Researcher: The target is a STAS/SEC14 domain-containing protein from a Marinilabiliales bacterium, with residues written unprefixed: MIEKRKDEFGEYLFVKSNSMVNIEDMIAGIQYLENDNSLPRKLRIIEDARSAEVNFSPIDTSELSEHMHKVALKYDYIKHAVIHSNPRNTAMAMLVQKNKKDQNYFLEVFSTFEGAIHWLKNS

The starting antibody Fv has heavy (H:) and light (L:) chains, each numbered sequentially: VH: QVQLQQPGTELVNPGASLKMSCKTSGYDSTSYSIHWVKQTPGQGLEWIGAIDPKNGATSYSQKFKGKATLTTDTSSSTAYMQLSSLTSEDSAVYYCARRSEGTLDYWGQGTSVTVSS VL: QIVLTQSPSSLAVSVGEKVTLSCKSSQSLSTSNYGINLLAWYQQKSGRSPKLLLHWASTRASGVPDRFTGSGSGTDFTLTISSVKAEDLAVYYCQQYYGYPYTFGGGTKLEIK

Predicted complex (target, then binder):
Amino acid sequence: MIEKRKDEFGEYLFVKSNSMVNIEDMIAGIQYLENDNSLPRKLRIIEDARSAEVNFSPIDTSELSEHMHKVALKYDYIKHAVIHSNPRNTAMAMLVQKNKKDQNYFLEVFSTFEGAIHWLKNS
Amino acid sequence: QVQLQQPGTELVNPGASLKMSCKTSGYDSTSYSIHWVKQTPGQGLEWIGAIDPKNGATSYSQKFKGKATLTTDTSSSTAYMQLSSLTSEDSAVYYCARRSEGTLDYWGQGTSVTVSS
Amino acid sequence: QIVLTQSPSSLAVSVGEKVTLSCKSSQSLSTSNYGINLLAWYQQKSGRSPKLLLHWASTRASGVPDRFTGSGSGTDFTLTISSVKAEDLAVYYCQQYYGYPYTFGGGTKLEIK
Repeated sequence: MIEKRKDEFGEYLFVKSNSMVNIEDMIAGIQYLENDNSLPRKLRIIEDARSAEVNFSPIDTSELSEHMHKVALKYDYIKHAVIHSNPRNTAMAMLVQKNKKDQNYFLEVFSTFEGAIHWLKNS
Repeated sequence: QVQLQQPGTELVNPGASLKMSCKTSGYDSTSYSIHWVKQTPGQGLEWIGAIDPKNGATSYSQKFKGKATLTTDTSSSTAYMQLSSLTSEDSAVYYCARRSEGTLDYWGQGTSVTVSS
Repeated sequence: QIVLTQSPSSLAVSVGEKVTLSCKSSQSLSTSNYGINLLAWYQQKSGRSPKLLLHWASTRASGVPDRFTGSGSGTDFTLTISSVKAEDLAVYYCQQYYGYPYTFGGGTKLEIK
């Protein structure tokens, strides 16, 4: 589920991920960012993935990173905070973070909503 | 022009190890994972595992953990699968295939492995 | 792991006949967030490697003739050949890529009378 929201800094995206999250769902979400021309060029995303189970492998992280790189070319920057609640999902998100090569897609992993909001607002 | 080249036939003794190659050409080998599939008449097609050439990450089917080891050499655009402790049950055709956009869109011609008794 | 059951295991038809092949999954292959069906169909002719026919259950790969169509969602999928040609003699496999390990159906052998 993707929802457009506003705060004192403008429009941002709230994403809630539930159930099994495959690499194809993640790529489809990135393609939404590529195809929606109404989003701010300084894009902020908060993703609540605490109710999700990651269903992809370390072998998929390079493909995901290539899609992230392509979409980042459309924006001045993307700040993407992901909230995970278990160690396995956290480790997978960190592998994606480690494998990305772009300069303007900022992916950060958090265990709490408060930490994610603080990061999203302060940078 | 995407091509995956495999040796055609390997004859090996029981108990030995075999390392087979999958040489890729016609595309950027670091952008796509290489998947390995075993084919036997009785068991059909079985996914063995895969490797990401960019970072060396691997994933294996539980059945093939300890049997198969996947590696790559990015300088030669070649993926490898080593099968250990060969038995007659390892006699099969082994394919490598490129994963693109979720599917295995290009396959090697297969390596026919015969484990003699 | 996800089990794919193909039916029939074999069939023989005349050139020009319509053929319908079934693939049933032990669990849904539709992704949770966007409903993408993660099923592929492959054709394998004798002595050759598998060839991708369809992905996302119904999308033809490049160069695949229009007589090959895919349908279905969730757990039930169908490959249809609208007018069989002699060159369609092959084994047809479905494959799921919803989750690791990837698995294949047992195949359907299509013979030409």

Modeller: All structures and outcomes here are computed, and none has experimental support.

Researcher: Is H:S33M likely to make the binder stickier toward the target?

Modeller: No, it is predicted to be far less sticky, so the starting design stays as the baseline. H:Ser33 in CDR-H1 only grazes the target's Ile59, and with methionine there is no reliable bound arrangement. The longer side chain may lack room.

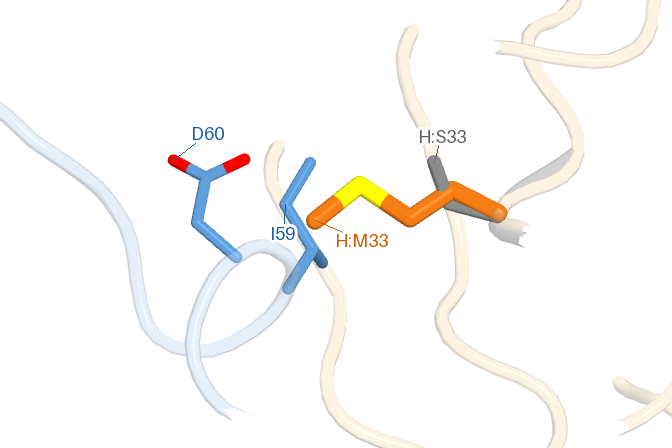
H:S33M overlaid on the earlier pose near Ile59 and Asp60, with the old side chain gray, the new one orange and target residues blue. Only one of the repeated predictions is pictured each time, with dashes for its possible hydrogen bonds; some don't hold up in repeat predictions, and the text doesn't count them.

Researcher: Do L:Y98D and L:Y100F together push affinity up or down?

Modeller: Sharply down, by prediction. In CDR-L3, L:Tyr98 hydrogen-bonds through its backbone to the target's Asn22 and Asn55, while L:Tyr100 lies against Ser57, Ile59 and Asp60 and hydrogen-bonds to Asp60. The variant has no dependable placement. Losing the L:Tyr100 hydroxyl could be responsible, as could adding negative charge near an acidic surface.

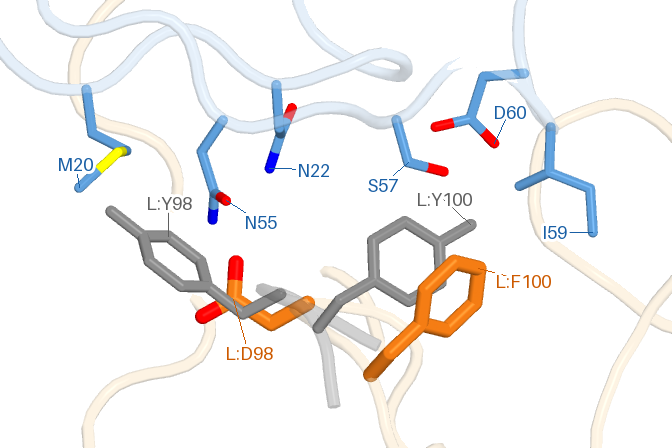
L:Y98D and L:Y100F with target residues including Asn22, Asn55, Ile59 and Asp60.

Researcher: If we introduce H:R99Y, should we expect the binder to improve?

Modeller: No, expect a steep decline. H:Arg99 in CDR-H3 forms salt bridges with Glu24, Asp60 and Glu63. Tyrosine cannot supply that positive charge, which probably explains why the binding mode becomes uncertain.

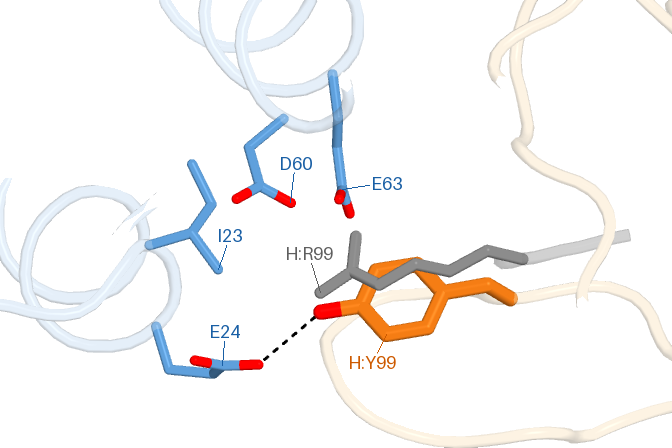
H:R99Y with the target's Ile23, Glu24, Asp60 and Glu63.

Researcher: Tell me whether H:S59W leaves binding better or worse than the baseline.

Modeller: Neither; predicted binding is about equal, so the change is not kept. Serine and tryptophan both contact the target's Ile59 from CDR-H2, and H:Asn55 gains a hydrogen bond to the Pro58 backbone. The large ring apparently fits but adds little.

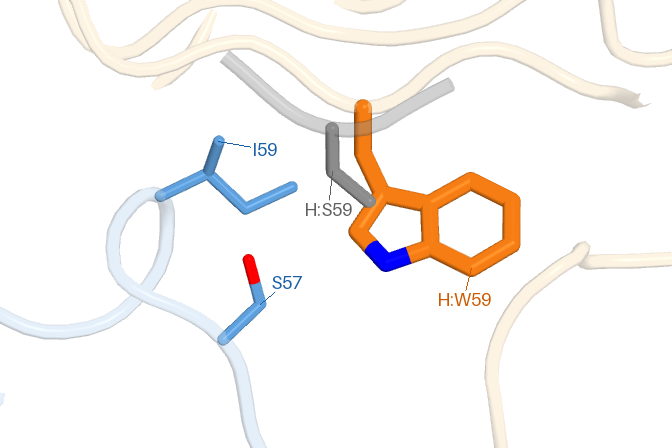
H:S59W beside the target's Ser57 and Ile59.

Researcher: What would you expect from H:D52Y with L:G99H?

Modeller: Weaker binding, likely. H:Asp52 in CDR-H2 touches Ile59 and hydrogen-bonds to Ser62, whereas tyrosine merely rests against Ser62. L:His99 in CDR-L3 bonds to the target's Asn55, which glycine only brushes, but H:Asn55 loses its bond to Thr61 and L:Asn33 its backbone bond to Asp25. The losses seem to outweigh the gains, though neither change is isolated.

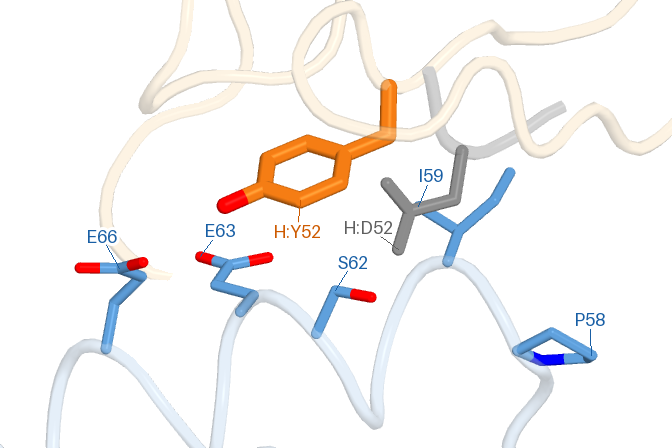
H:D52Y with target residues including Ile59, Ser62 and Glu66.

Researcher: Are H:R99I and L:Y100F likely to make the binder stickier?

Modeller: No, likely much less sticky. Isoleucine removes the charge that pairs with Glu24, Asp60 and Glu63, and phenylalanine removes the hydroxyl facing Asp60. No convincing complex emerges. Replacing H:Arg99 is already damaging alone, so this says little about L:Y100F itself.

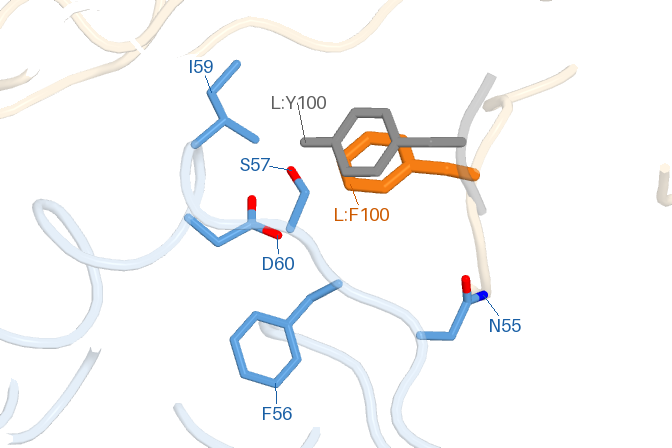
L:Y100F with target residues including Ser57, Ile59 and Asp60.

Researcher: I'd welcome your opinion on whether L:Y98L with L:Y100N moves affinity up or down.

Modeller: Down, in the prediction. L:Leu98 keeps the backbone bond to Asn22 but not to the target's Asn55, and L:Asn100 makes no lasting contact. New bonds from H:Ser31 to Glu66 and H:Asn55 to Pro58 come with losses at Thr61 and Asp25. Asparagine is probably too short to replace the tyrosine against Ile59 and Asp60.

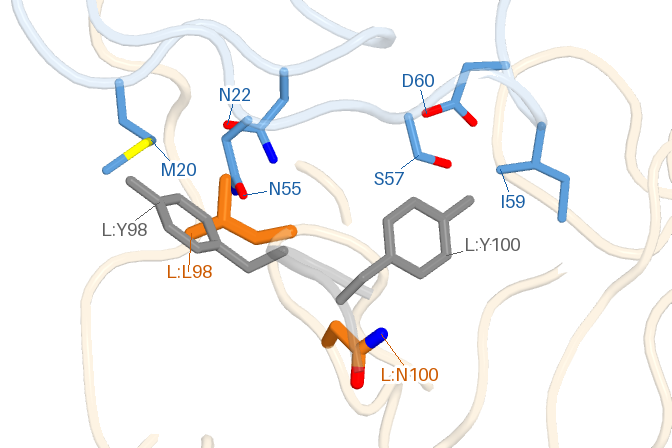
L:Y98L and L:Y100N with target residues including Asn22, Asn55, Ile59 and Asp60.

Researcher: Should we expect an improvement from L:T31I with L:Y34L?

Modeller: No, expect a large decline. In CDR-L1, L:Thr31 hydrogen-bonds to Asp25, and L:Tyr34 covers Asp25, Ala28 and Gly29 along a target helix. The variant cannot be placed with confidence. Isoleucine lacks threonine's hydroxyl and leucine lacks a flat ring, and either loss might matter.

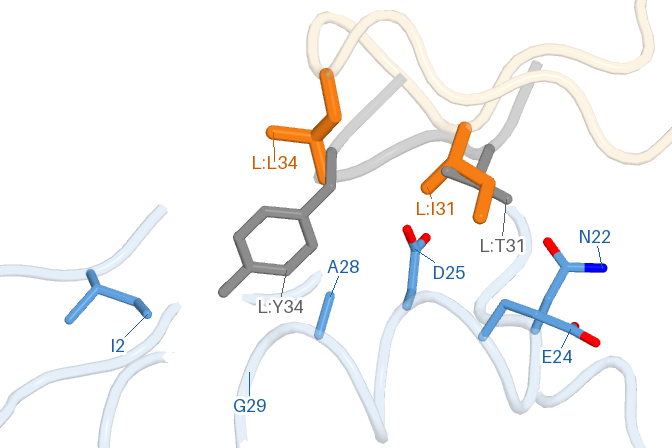
L:T31I and L:Y34L overlaid on the earlier pose near Asn22, Asp25, Ala28 and Gly29.

Researcher: Do H:A50F and H:K54N leave binding better or worse than the baseline?

Modeller: Far worse, as modelled. In CDR-H2, H:Ala50 sits at the edge of Ile59, while H:Lys54 touches Ser62 and forms a salt bridge with Glu66, despite the like charge of Lys101 nearby. The variant finds no settled position. Crowding by phenylalanine and loss of the salt bridge are both plausible causes.

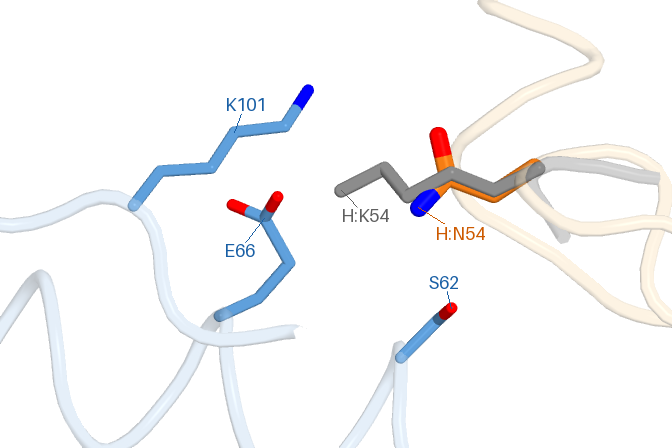
H:K54N overlaid on the earlier pose near Ser62, Glu66 and Lys101.

Researcher: What would you expect if H:S100Y and H:E101V were applied together?

Modeller: Stronger binding, probably, and this design becomes the baseline. In CDR-H3, H:Ser100 has no stable partner, whereas tyrosine reaches His67. H:Glu101 only skims Glu63, whereas valine bonds to it through the backbone. H:Ser31 and H:Tyr32 gain packing with Glu66 and Glu63, though CDR-L1 loses some contact with Asn22 and Asp25. Added aromatic contact and relief of charge repulsion may both help.

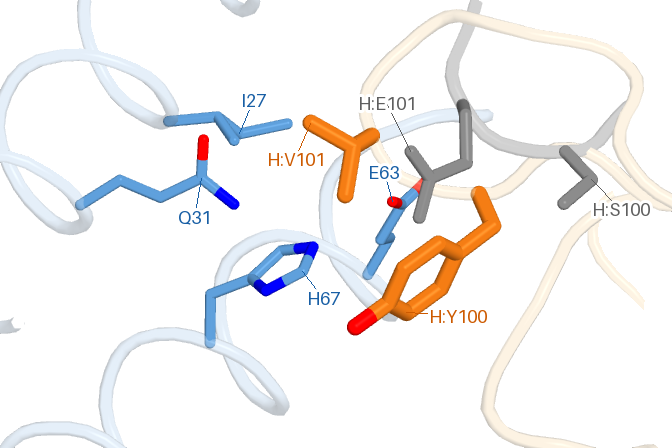
H:S100Y and H:E101V with the target's Ile27, Gln31, Glu63 and His67.

Researcher: Is H:A50F with L:Y100V likely to make that baseline stickier?

Modeller: No, likely far less sticky. Phenylalanine adds bulk beside Ile59, and valine can reproduce neither the reach of L:Tyr100 nor its hydrogen bond to Asp60. The computed complex is unreliable, and the blame cannot be divided.

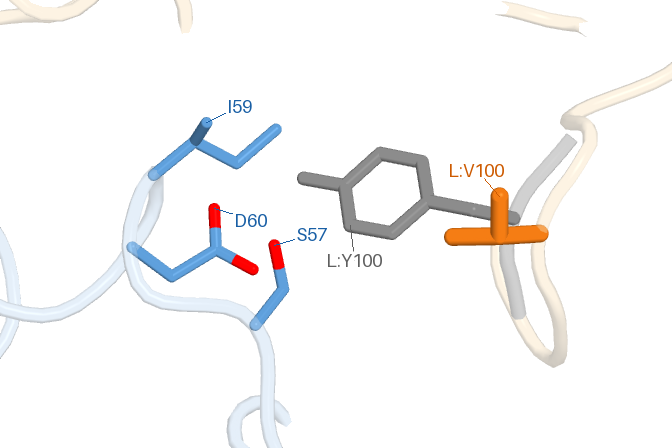
L:Y100V overlaid on the earlier pose near Ser57, Ile59 and Asp60.

Researcher: Does H:A57D push affinity up or down?

Modeller: Down, it is predicted. H:Ala57 in CDR-H2 nestles against Pro58 and Ile59, while aspartate makes only glancing contact. H:Asn55 loses its bonds to Pro58 and Thr61, and H:Tyr100 leaves His67. A carboxylate seems poorly suited to this nonpolar patch.

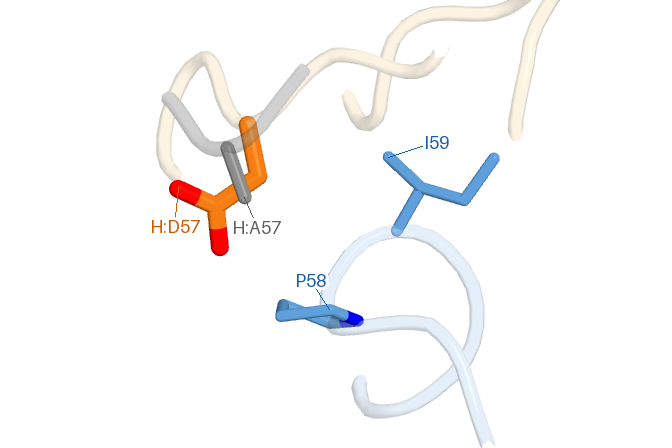
H:A57D beside the target's Pro58 and Ile59.

Researcher: If we introduce H:S31F together with H:A57D, should the binder improve?

Modeller: No, expect a severe decline. H:Ser31 in CDR-H1 hydrogen-bonds to Glu66, which phenylalanine can only lean against. H:Asp57 keeps contact with Pro58 and Ile59 here, but the same H:Asn55 and H:Tyr100 contacts vanish. The drop exceeds that for H:A57D alone, suggesting that the serine hydroxyl is useful.

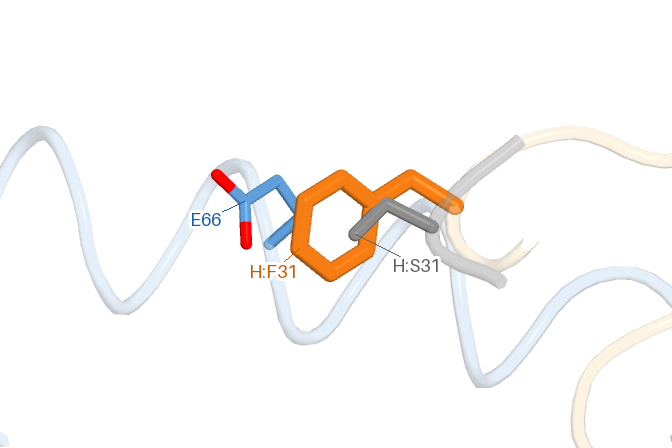
H:S31F beside the target's Glu66.

Researcher: Tell me whether L:Y34F with L:Y98S binds better or worse than the baseline.

Modeller: Neither; computed binding is about equal, and the baseline stands. L:Phe34 keeps the tyrosine's contacts with Ile2, Asp25 and Gly29 and adds Ala28, so the hydroxyl looks dispensable. L:Ser98 loses the backbone bond to Asn22 and stays only loosely beside it. Small opposing effects could be cancelling.

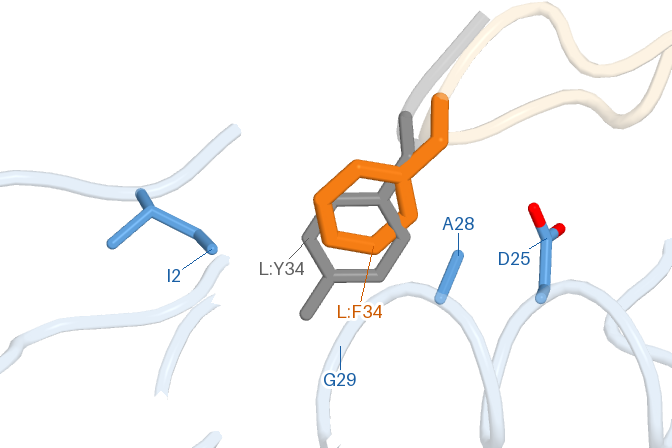
L:Y34F with the target's Ile2, Asp25, Ala28 and Gly29.

Researcher: What would you expect from H:Y32R with L:Y97F?

Modeller: Expect roughly unchanged binding, so neither is kept. H:Tyr32 in CDR-H1 touches Glu63 and hydrogen-bonds to Lys70, while arginine just brushes Glu66 without a salt bridge. In CDR-L3, L:Phe97 has less contact with Glu24 than tyrosine does. Backbone bonds gained from H:Gly102 to Glu24 and L:Asn33 to Asp25 may compensate.

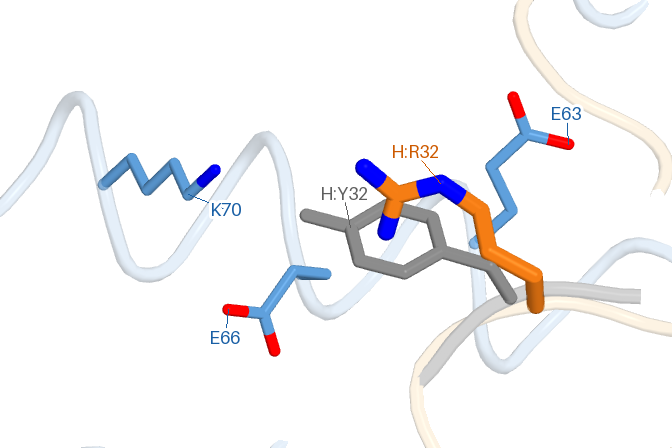
H:Y32R with the target's Glu63, Glu66 and Lys70.

Researcher: Is H:D52N likely to make the binder stickier?

Modeller: Yes, likely stickier, and it joins the baseline. Asparagine keeps the Ile59 contact and a bond to Ser62, and trades aspartate's bond to the Ser62 backbone for bonds to the backbone of Pro58 and Ile59. H:Ser31 gains a backbone bond with Glu63, though H:Asn55 loses Thr61. The amide can donate hydrogen bonds to carbonyls and carries no negative charge, which probably suits this acidic helix.

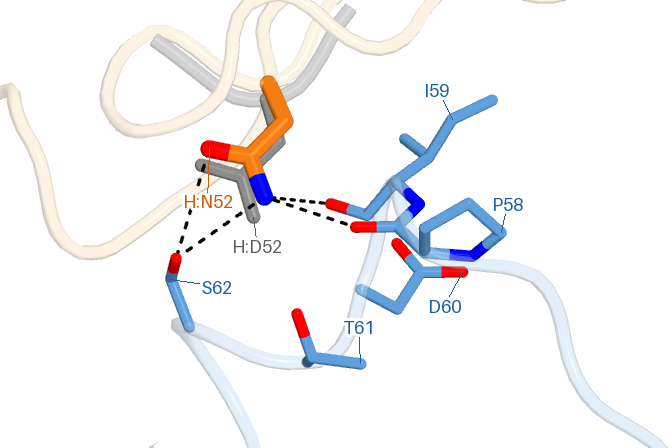
H:D52N with target residues Pro58 through Ser62.

Researcher: Do L:I36K and L:Y97N together push affinity up or down?

Modeller: Up, by prediction, and both are kept. In CDR-L1, L:Lys36 sits against Ala28, which isoleucine hardly reaches. L:Asn97 gives up most of the tyrosine's contact with Glu24, and H:Val101 gains contact with Ile27. Positive charge may suit the acidic surroundings, but no new salt bridge appears, and the contacts only partly explain the gain.

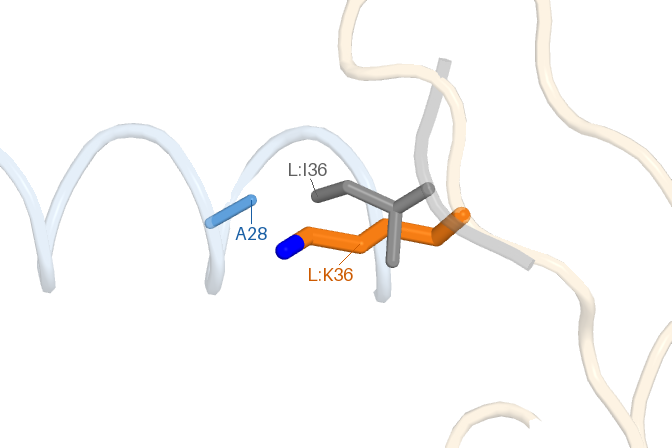
L:I36K beside the target's Ala28.

Researcher: Which design is best overall?

Modeller: That last one, carrying H:D52N, H:S100Y, H:E101V, L:I36K and L:Y97N. It is predicted to bind far better than the start, with moderate confidence in its interface.

Its sequence is: VH: QVQLQQPGTELVNPGASLKMSCKTSGYDSTSYSIHWVKQTPGQGLEWIGAINPKNGATSYSQKFKGKATLTTDTSSSTAYMQLSSLTSEDSAVYYCARRYVGTLDYWGQGTSVTVSS VL: QIVLTQSPSSLAVSVGEKVTLSCKSSQSLSTSNYGKNLLAWYQQKSGRSPKLLLHWASTRASGVPDRFTGSGSGTDFTLTISSVKAEDLAVYYCQQNYGYPYTFGGGTKLEIK

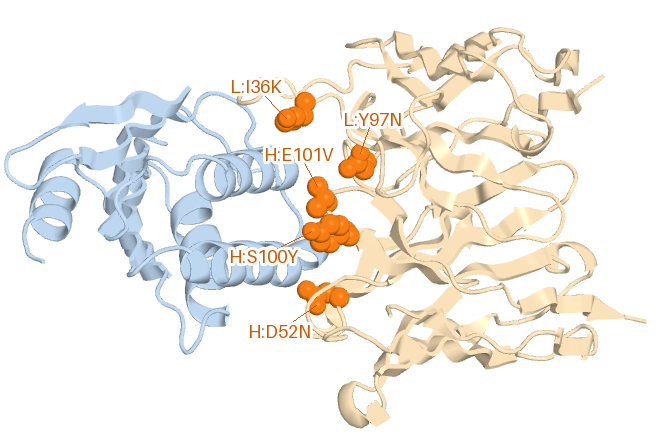
The final complex, with the target pale blue, the binder pale orange and side chains that differ from the start as orange spheres.

Researcher: What does this target want from a binder?

Modeller: The predictions favor positive charge and hydrogen-bond donors facing its acidic helices. H:Arg99 pairs with Glu24, Asp60 and Glu63, while hydroxyls at H:Ser31, L:Thr31 and L:Tyr100 meet Glu66, Asp25 and Asp60. Every design replacing L:Tyr100 fares worse, although each also carries another change.

Around Pro58 and Ile59, they favor a neutral amide at H:Asn52 and small side chains at H:Ser33, H:Ala57 and probably H:Ala50. Tyrosine or phenylalanine at L:34 suits the surface at Ala28 and Gly29. H:Tyr100 with H:Val101 reaches His67 and Ile27, and L:Lys36 with L:Asn97 is likewise favored as a pair.

The predictions argue against removing the central arginine, putting acid against the nonpolar patch, or trading bonded hydroxyls for hydrophobic groups. Bulk that merely repeats an existing contact, as with H:S59W, brings no expected gain.